Designing a minibinder against a Cache 3/Cache 2 fusion domain

This site posed the problem of covering a surface where nonpolar and charged groups lay side by side. Leucine, alanine and glycine shared a helical face with aspartates and arginines, and nearby strands added aromatic rings. A binder had to bury the nonpolar parts without stranding the charges. The target was a Cache 3/Cache 2 fusion domain-containing protein from Actinomycetota, possibly just one domain of it. All structures and binding effects here were model predictions, and experiments might show something different.

Target sequence: MPSQERELALDAAMLDIQGRAGRFGDPSLKDGVLSFGTTAIPKPDYEIVTQVQSDFGCHASIFVAKGDGFVRATTNVFRDHHRALNTDLDPTGPVIGPIKAGSSYRGPADILGEAHDTYYEPILDSDGAVIGAFLVAFIPEA

Starting binder, 67 residues: NYWFRRQLRRRYRELRGAGDREAFEVVLEKFREYYEGEDGEFFEEAFNRLEEEFEEEEERERRRRRR

Predicted structure:
């Protein structure tokens, strides 16, 4: 089980990604594009997830609702030397059910095949629809 | 910045409901360690507003209990 210190770090990192995205405005999903105010995800400079990484040294992603699931629209996670964009939120894992229901997930989950201590929060628009999710995560403690 | 303040307020209520008000304050302090410049000003303002709302709610509750 993660330490109290790790749990607090997950809480702080989530507030950080929510604030760094939310400062641009309210979220909306139009034509498959998630935006905060007029700022579309992903930003070309990957500012949001890069800043969260600088603040906490954690994995950070923003998912966008697509069909019955979610796709990683921006991330600081790399796979084979490429930013892991357009990868699916695992449709068979423990996270997608809670997120689709508008609930958070806190617990273990694989990020691209590697176990992490994870915290996912759904992104709801003004109508209460789930249009995406934030992810912050750390490699498990030794 | 209506959406972000809702996220902060929701998180605060979850921690308070669990009896972890002190833990929420620790989270805020840790968060403040990582802020600089314009980002720091934005978040500090949001936190100050949340604290003001909380104090107003406590004062209203104290007045109600005295009646």
């Amino acid at each position: 089980m993660p330490s109290q210190e790790r749990e607090l770090a997950l809480d702080a990192a989530m507030l950080d990604i929510q604030g760094r995205a939310g400062r641009f405005g309210d979220p909306s999903l139009k034509d498959g594009v998630l935006s905060f105010g007029t700022t579309a995800i992903p930003k070309p400079d990957y500012e949001i997830v890069t800043q969260v990484q600088s603040d906490f040294g954690c994995h950070a992603s923003i998912f966008v609702a697509k069909g019955d699931g979610f796709v990683r629209a921006t991330t600081n996670v790399f796979r084979d030397h490429h930013r892991a964009l357009n990868t699916d939120l695992d449709p068979t894992g423990p996270v997608i059910g809670p997120i689709k229901a508008g609930s958070s997930y806190r617990g273990p989950a694989d990020i691209l095949g590697e176990a992490h201590d994870t915290y996912y929060e759904p992104i709801l628009d003004s109508d209460g629809a789930v249009i995406g999710a934030f992810l912050v995560a750390f490699i498990p403690e030794a | 910045n209506y959406w972000f303040r809702r996220q902060l307020r929701r998180r605060y209520r979850e921690l308070r409901g669990a009896g972890d008000r002190e833990a929420f304050e620790v989270v805020l302090e840790k968060f403040r360690e990582y802020y600089e410049g314009e980002d720091g000003e934005f978040f500090e303002e949001a936190f100050n507003r949340l604290e003001e709302e909380f104090e107003e709610e406590e004062e209203r509750e104290r007045r109600r209990r005295r009646r």

The binder met the target with three helices. Helix 1 ran from the target's L15, Q18 and G19 toward its strands, helix 2 lay along the target's L8 to D16 and reached D55 and F56, and helix 3 faced the target's G19, R20 and R23. Every mutation was in the binder, and each variant was built on and compared with the baseline, the best design up to that point.

Y34->H, in helix 2, outperformed the starting design in silico and became the baseline. The tyrosine had rested against the target's D55 and F56. Histidine kept both contacts and added a hydrogen bond to the D55 backbone, which suggested that the shorter ring placed a donor better at this spot.

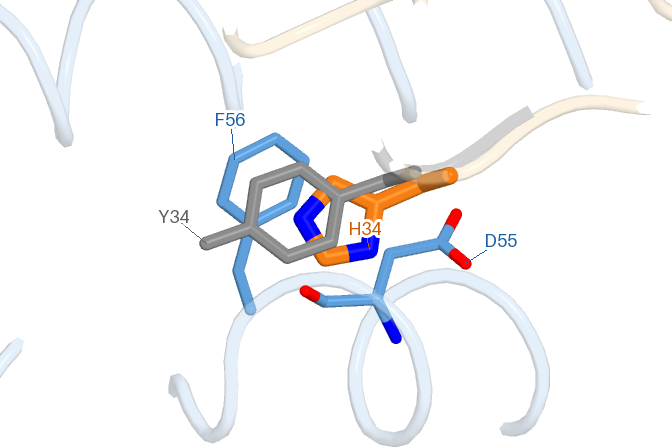
Y34->H beside the target's D55 and F56, with the old side chain gray, the new one orange and target residues blue. Each close-up shows one of several predicted models, with close polar atoms joined by dashes; some don't hold up in repeat predictions, and the text doesn't count them.

R11->Y + K30->P + D39->E made no appreciable difference in silico and was not kept. In helix 1, tyrosine replaced a salt bridge to the target's D11 with a hydrogen bond, stayed against the target's L15 and removed a positive charge near its R106. Proline in helix 2 touched the target's F56 instead of A12. Glutamate in helix 3 paired with the target's R20 as well as R23, but came near its E47. Gains and losses may have cancelled.

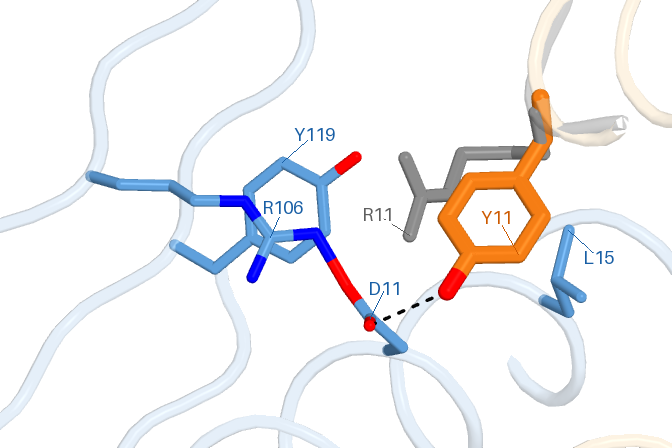
R11->Y with the target's D11, L15, R106 and Y119.

F4->S was expected to hurt binding severely and was discarded. This helix 1 phenylalanine had lain over the target's Q18 and G19, and with serine the complex could not be modelled reliably. Glycine leaves a flat patch on a helix that a ring can cover, and a small polar side chain probably left it bare.

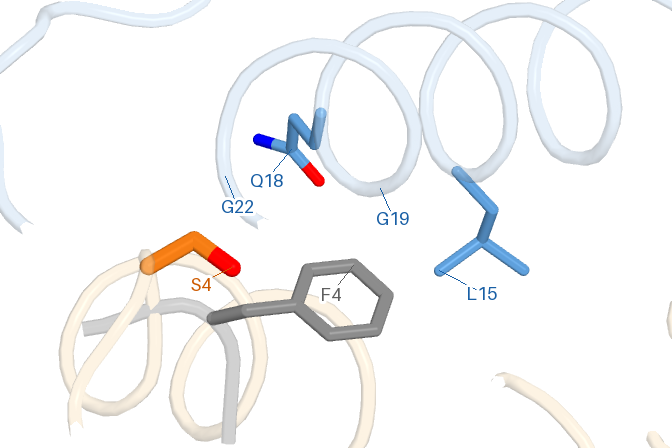
F4->S with the target's L15, Q18, G19 and G22.

With W3->Y, predicted binding stayed about level, and the baseline stood. The helix 1 tryptophan had touched the target's Q18, G22, D26, P27, F36 and F134, with a backbone hydrogen bond to D26. Tyrosine gave up Q18 and G22 but kept the rest, while the binder's R11 gained a salt bridge to the target's E121. The smaller ring apparently covered enough of this hydrophobic patch.

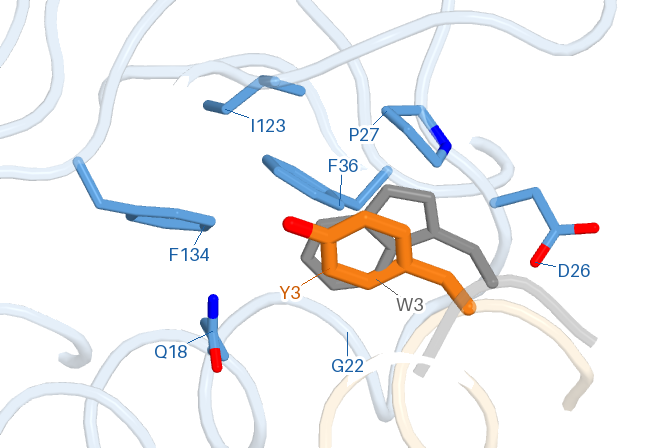
W3->Y among the target's Q18, G22, D26, P27, F36 and F134.

W3->T + V26->W + H34->K underperformed by a wide margin in silico and was dropped. It removed the ring beside the target's P27, F36 and F134, put a bulky group where helix 2 had only grazed the target's L8, and replaced the histidine bonded to the target's D55. No dependable binding geometry emerged, and the loss could not be assigned to any one mutation.

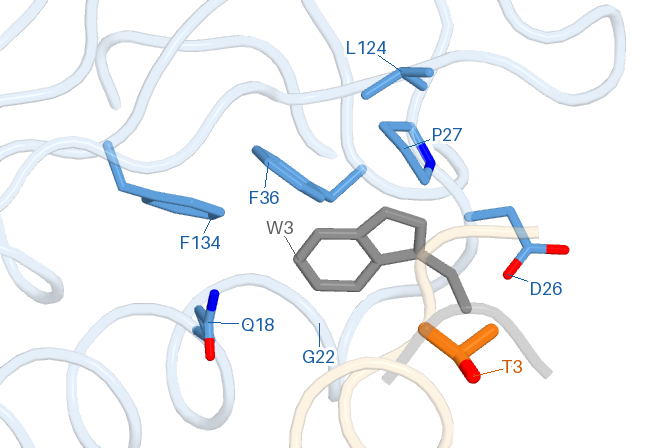
W3->T with the target's D26, P27, F36 and F134.

K30->W + D39->Y + F42->T was expected to hurt and was set aside. The binder's K30 had touched the target's A12, while D39 and F42 in helix 3 had met the target's R23, the aspartate through a salt bridge. The variant's placement was uncertain, so crowding by tryptophan, the lost charge pair and the lost ring all remained possible causes.

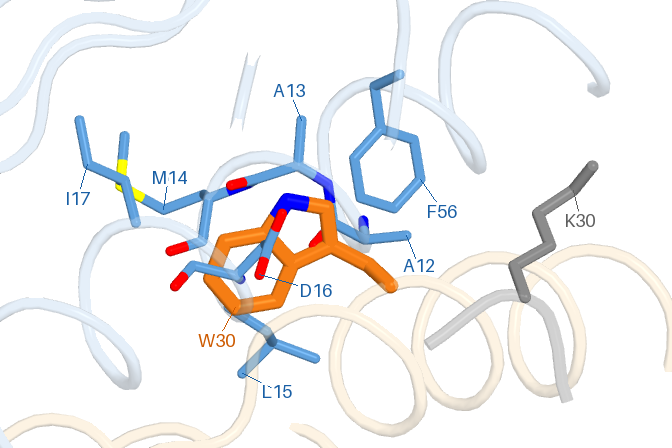
K30->W, with the variant laid onto the earlier design's pose, near the target's A12, L15, D16 and F56.

L8->R fell far below the baseline in silico and was rejected. The binder's L8, in helix 1, had sat against the target's L15, and the arginine variant could not be positioned with any certainty. Putting a charge into a leucine-to-leucine contact was the likely cost, since burying it means stripping away its water.

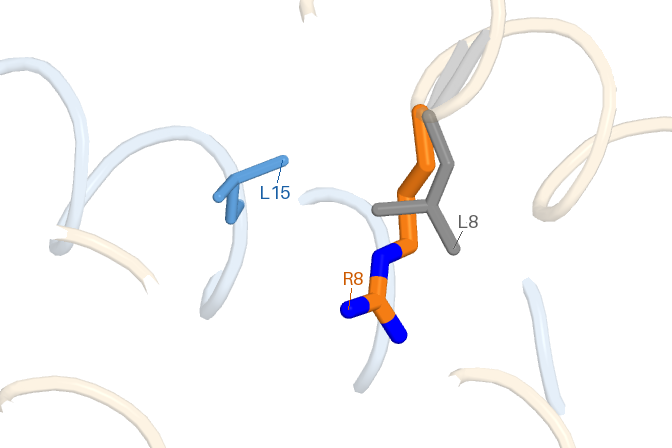
The binder's L8->R next to the target's L15.

F31->L was expected to help greatly and became the new baseline. The helix 2 phenylalanine had touched the target's L15 and D16, whereas leucine also reached A12 and F56. Elsewhere, the binder's F4, V26 and F42 gained contacts with the target's L15, L8 and G19, respectively, although the binder's W3 lost its hydrogen bond. The smaller, branched side chain seemed to let the helices settle more closely onto the target.

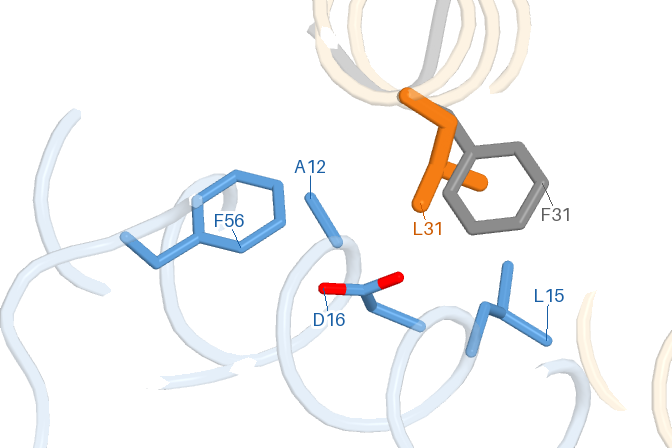
F31->L among the target's A12, L15, D16 and F56.

L31->R underperformed heavily in silico, so leucine stayed. Arginine formed a salt bridge with the target's D16 and still touched F56, but lost A12 and L15. The binder's W3 regained its hydrogen bond, while its F4 and K30 lost their contacts with the target's L15 and A12. The new polar interactions apparently could not repay the lost nonpolar fit.

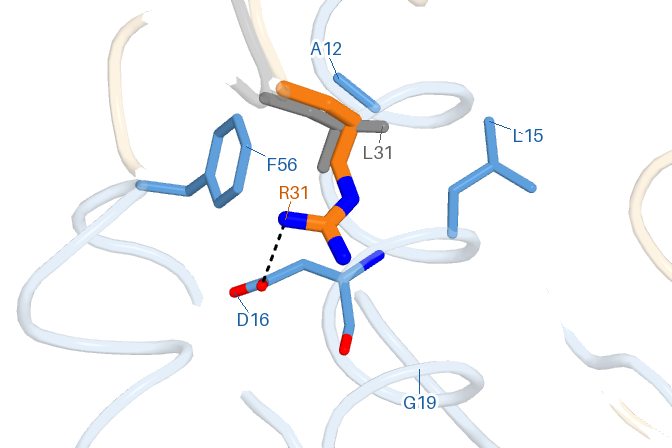
L31->R with the target's A12, L15, D16 and F56.

W3->Y + R10->K + L15->F, all in helix 1, outperformed the baseline in silico and was carried forward whole. Tyrosine restored the backbone hydrogen bond to the target's D26 while giving up Q18 and G22, and lysine preserved the salt bridge to the target's E121. The binder's L15 had only brushed the target's D11, but phenylalanine lay against both D11 and L8 of the target. That added coverage was a plausible contributor, but it was not tested separately, and W3->Y alone had been neutral only on an earlier baseline.

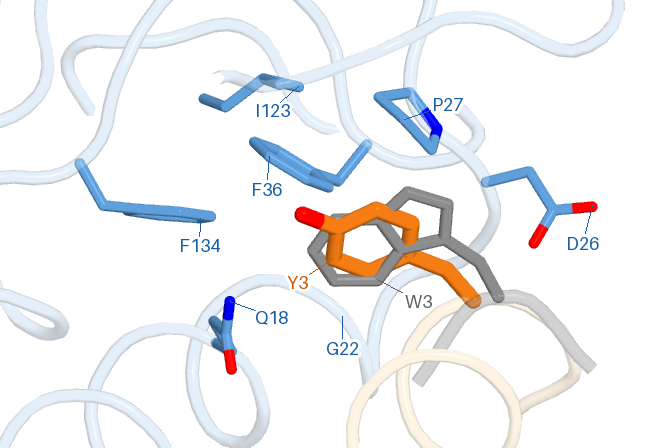
W3->Y with the target's Q18, G22, D26, P27, F36 and F134.

F15->S + D39->L + F42->Q underperformed in silico and was not adopted. Serine made no lasting contact where the ring had covered the target's L8 and D11. Leucine leaned on the target's R20 and R23, but glutamine lost G19 and hardly reached R23. The binder's L31 and F43 also lost the target's F56 and G19, respectively, while its H34 gained hydrogen bonds. Giving up aromatic surface may have outweighed the gains, though the mutations could not be separated.

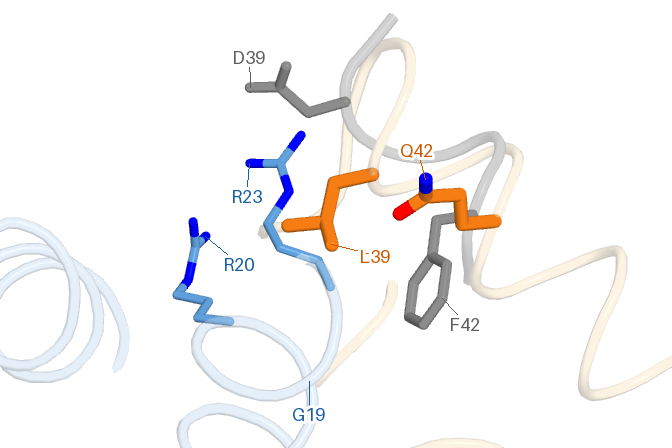
D39->L and F42->Q, with the old binder laid onto the new pose, near the target's G19, R20 and R23.

K30->L left predicted binding essentially unchanged and was not retained. Lysine and leucine both touched the target's L8 and A12 from helix 2. The hydrocarbon stretch of lysine probably already supplied the nonpolar contact available there.

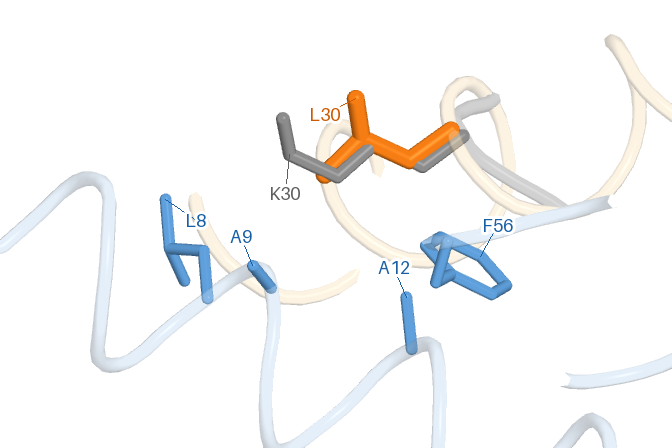
K30->L with the target's L8, A9, A12 and F56.

For Q7->R the result in silico was about even, and glutamine was kept. Either side chain rested on the target's Q18 from helix 1. With arginine, the binder's K10 lost its salt bridge to the target's E121, R11 its hydrogen bond to the target's Y119, and F15 its contact with the target's L8. The contacts did not explain why these losses cost so little.

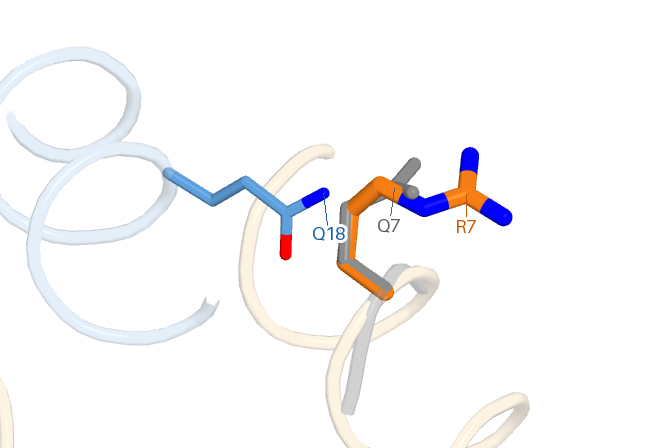
Q7->R beside the target's Q18.

L31->Y was expected to hurt substantially and was discarded. Tyrosine touched the target's L15 and D16 but missed A12 and F56, just as the original phenylalanine had. Both rings therefore seemed a poor match for a space that leucine fitted.

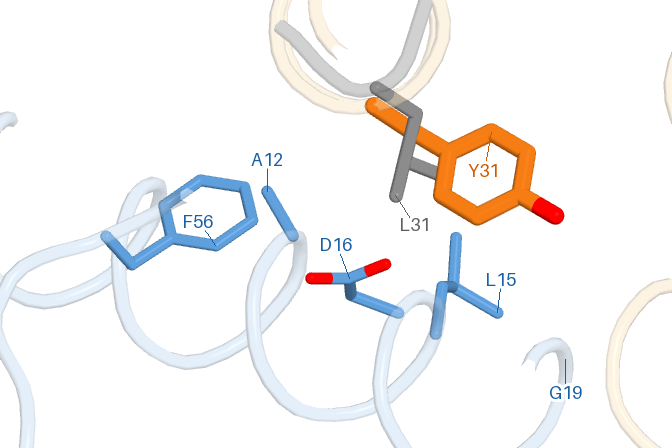
L31->Y with the target's A12, L15, D16 and F56.

A23->E was expected neither to help nor to hurt, and the baseline remained. Alanine in helix 2 had just skimmed the target's L8, and glutamate made fuller contact. Its charge found no partner, which may have limited the value of the extra reach.

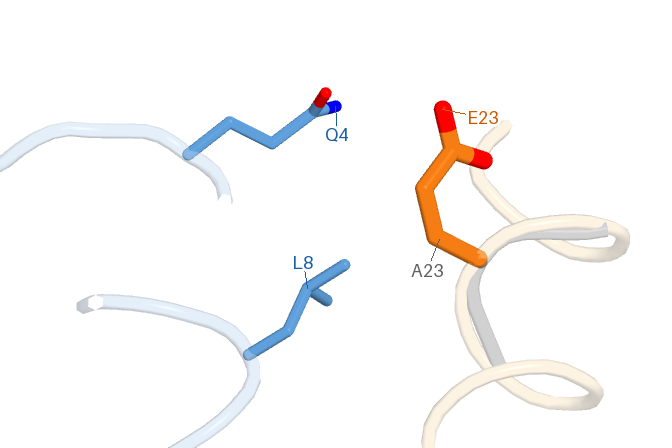
A23->E near the target's Q4 and L8.

Y2->T performed much like the baseline in silico and was not taken up. At the start of helix 1, both residues made only glancing contact with the target's D26, so the ring had probably contributed little.

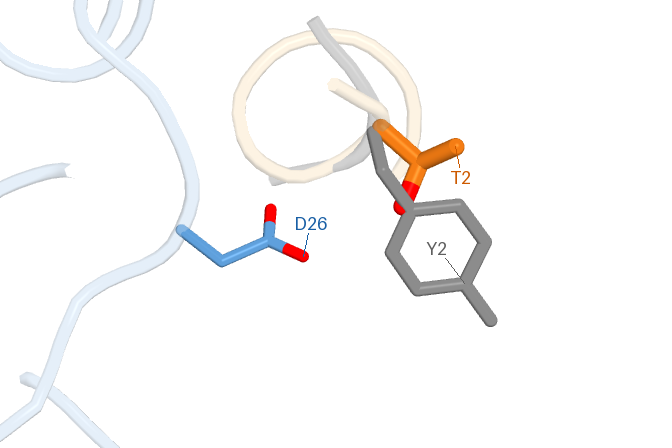
Y2->T beside the target's D26.

The best design overall carried W3->Y + R10->K + L15->F + F31->L + Y34->H. It far outperformed the starting design in silico, and its interface was predicted with confidence.

Final binder: NYYFRRQLRKRYREFRGAGDREAFEVVLEKLREHYEGEDGEFFEEAFNRLEEEFEEEEERERRRRRR

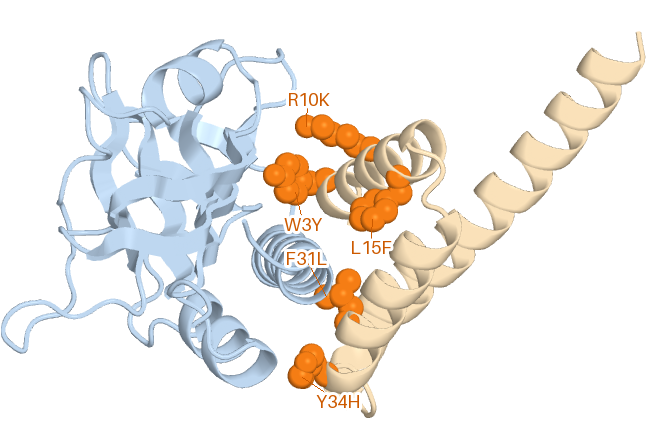
The whole final complex, with the target pale blue, the binder pale orange and side chains that differ from the start as orange spheres.

The predictions favored a close nonpolar fit around the target's L15 and its neighbors. The clearest preferences in the binder were leucine at position 31, between the target's A12, L15, D16 and F56, leucine at 8 against the target's L15, and phenylalanine at 4 over the target's Q18 and G19. Position 3 accepted tryptophan or tyrosine beside the target's P27, F36 and F134, and position 34 did better with histidine, which bonded to the target's D55 backbone. Phenylalanines at binder positions 15 and 42 covered the target's L8 and G19, respectively, though their support came only from combined mutations. Binder positions 2, 7, 23 and 30 tolerated the single substitutions tried.

The predictions argued against arginine at binder position 8 or 31, even where it made a salt bridge, against aromatic rings at 31, and against shrinking position 4 to serine. They favored matching shape at these hydrophobic positions over adding bulk or charge.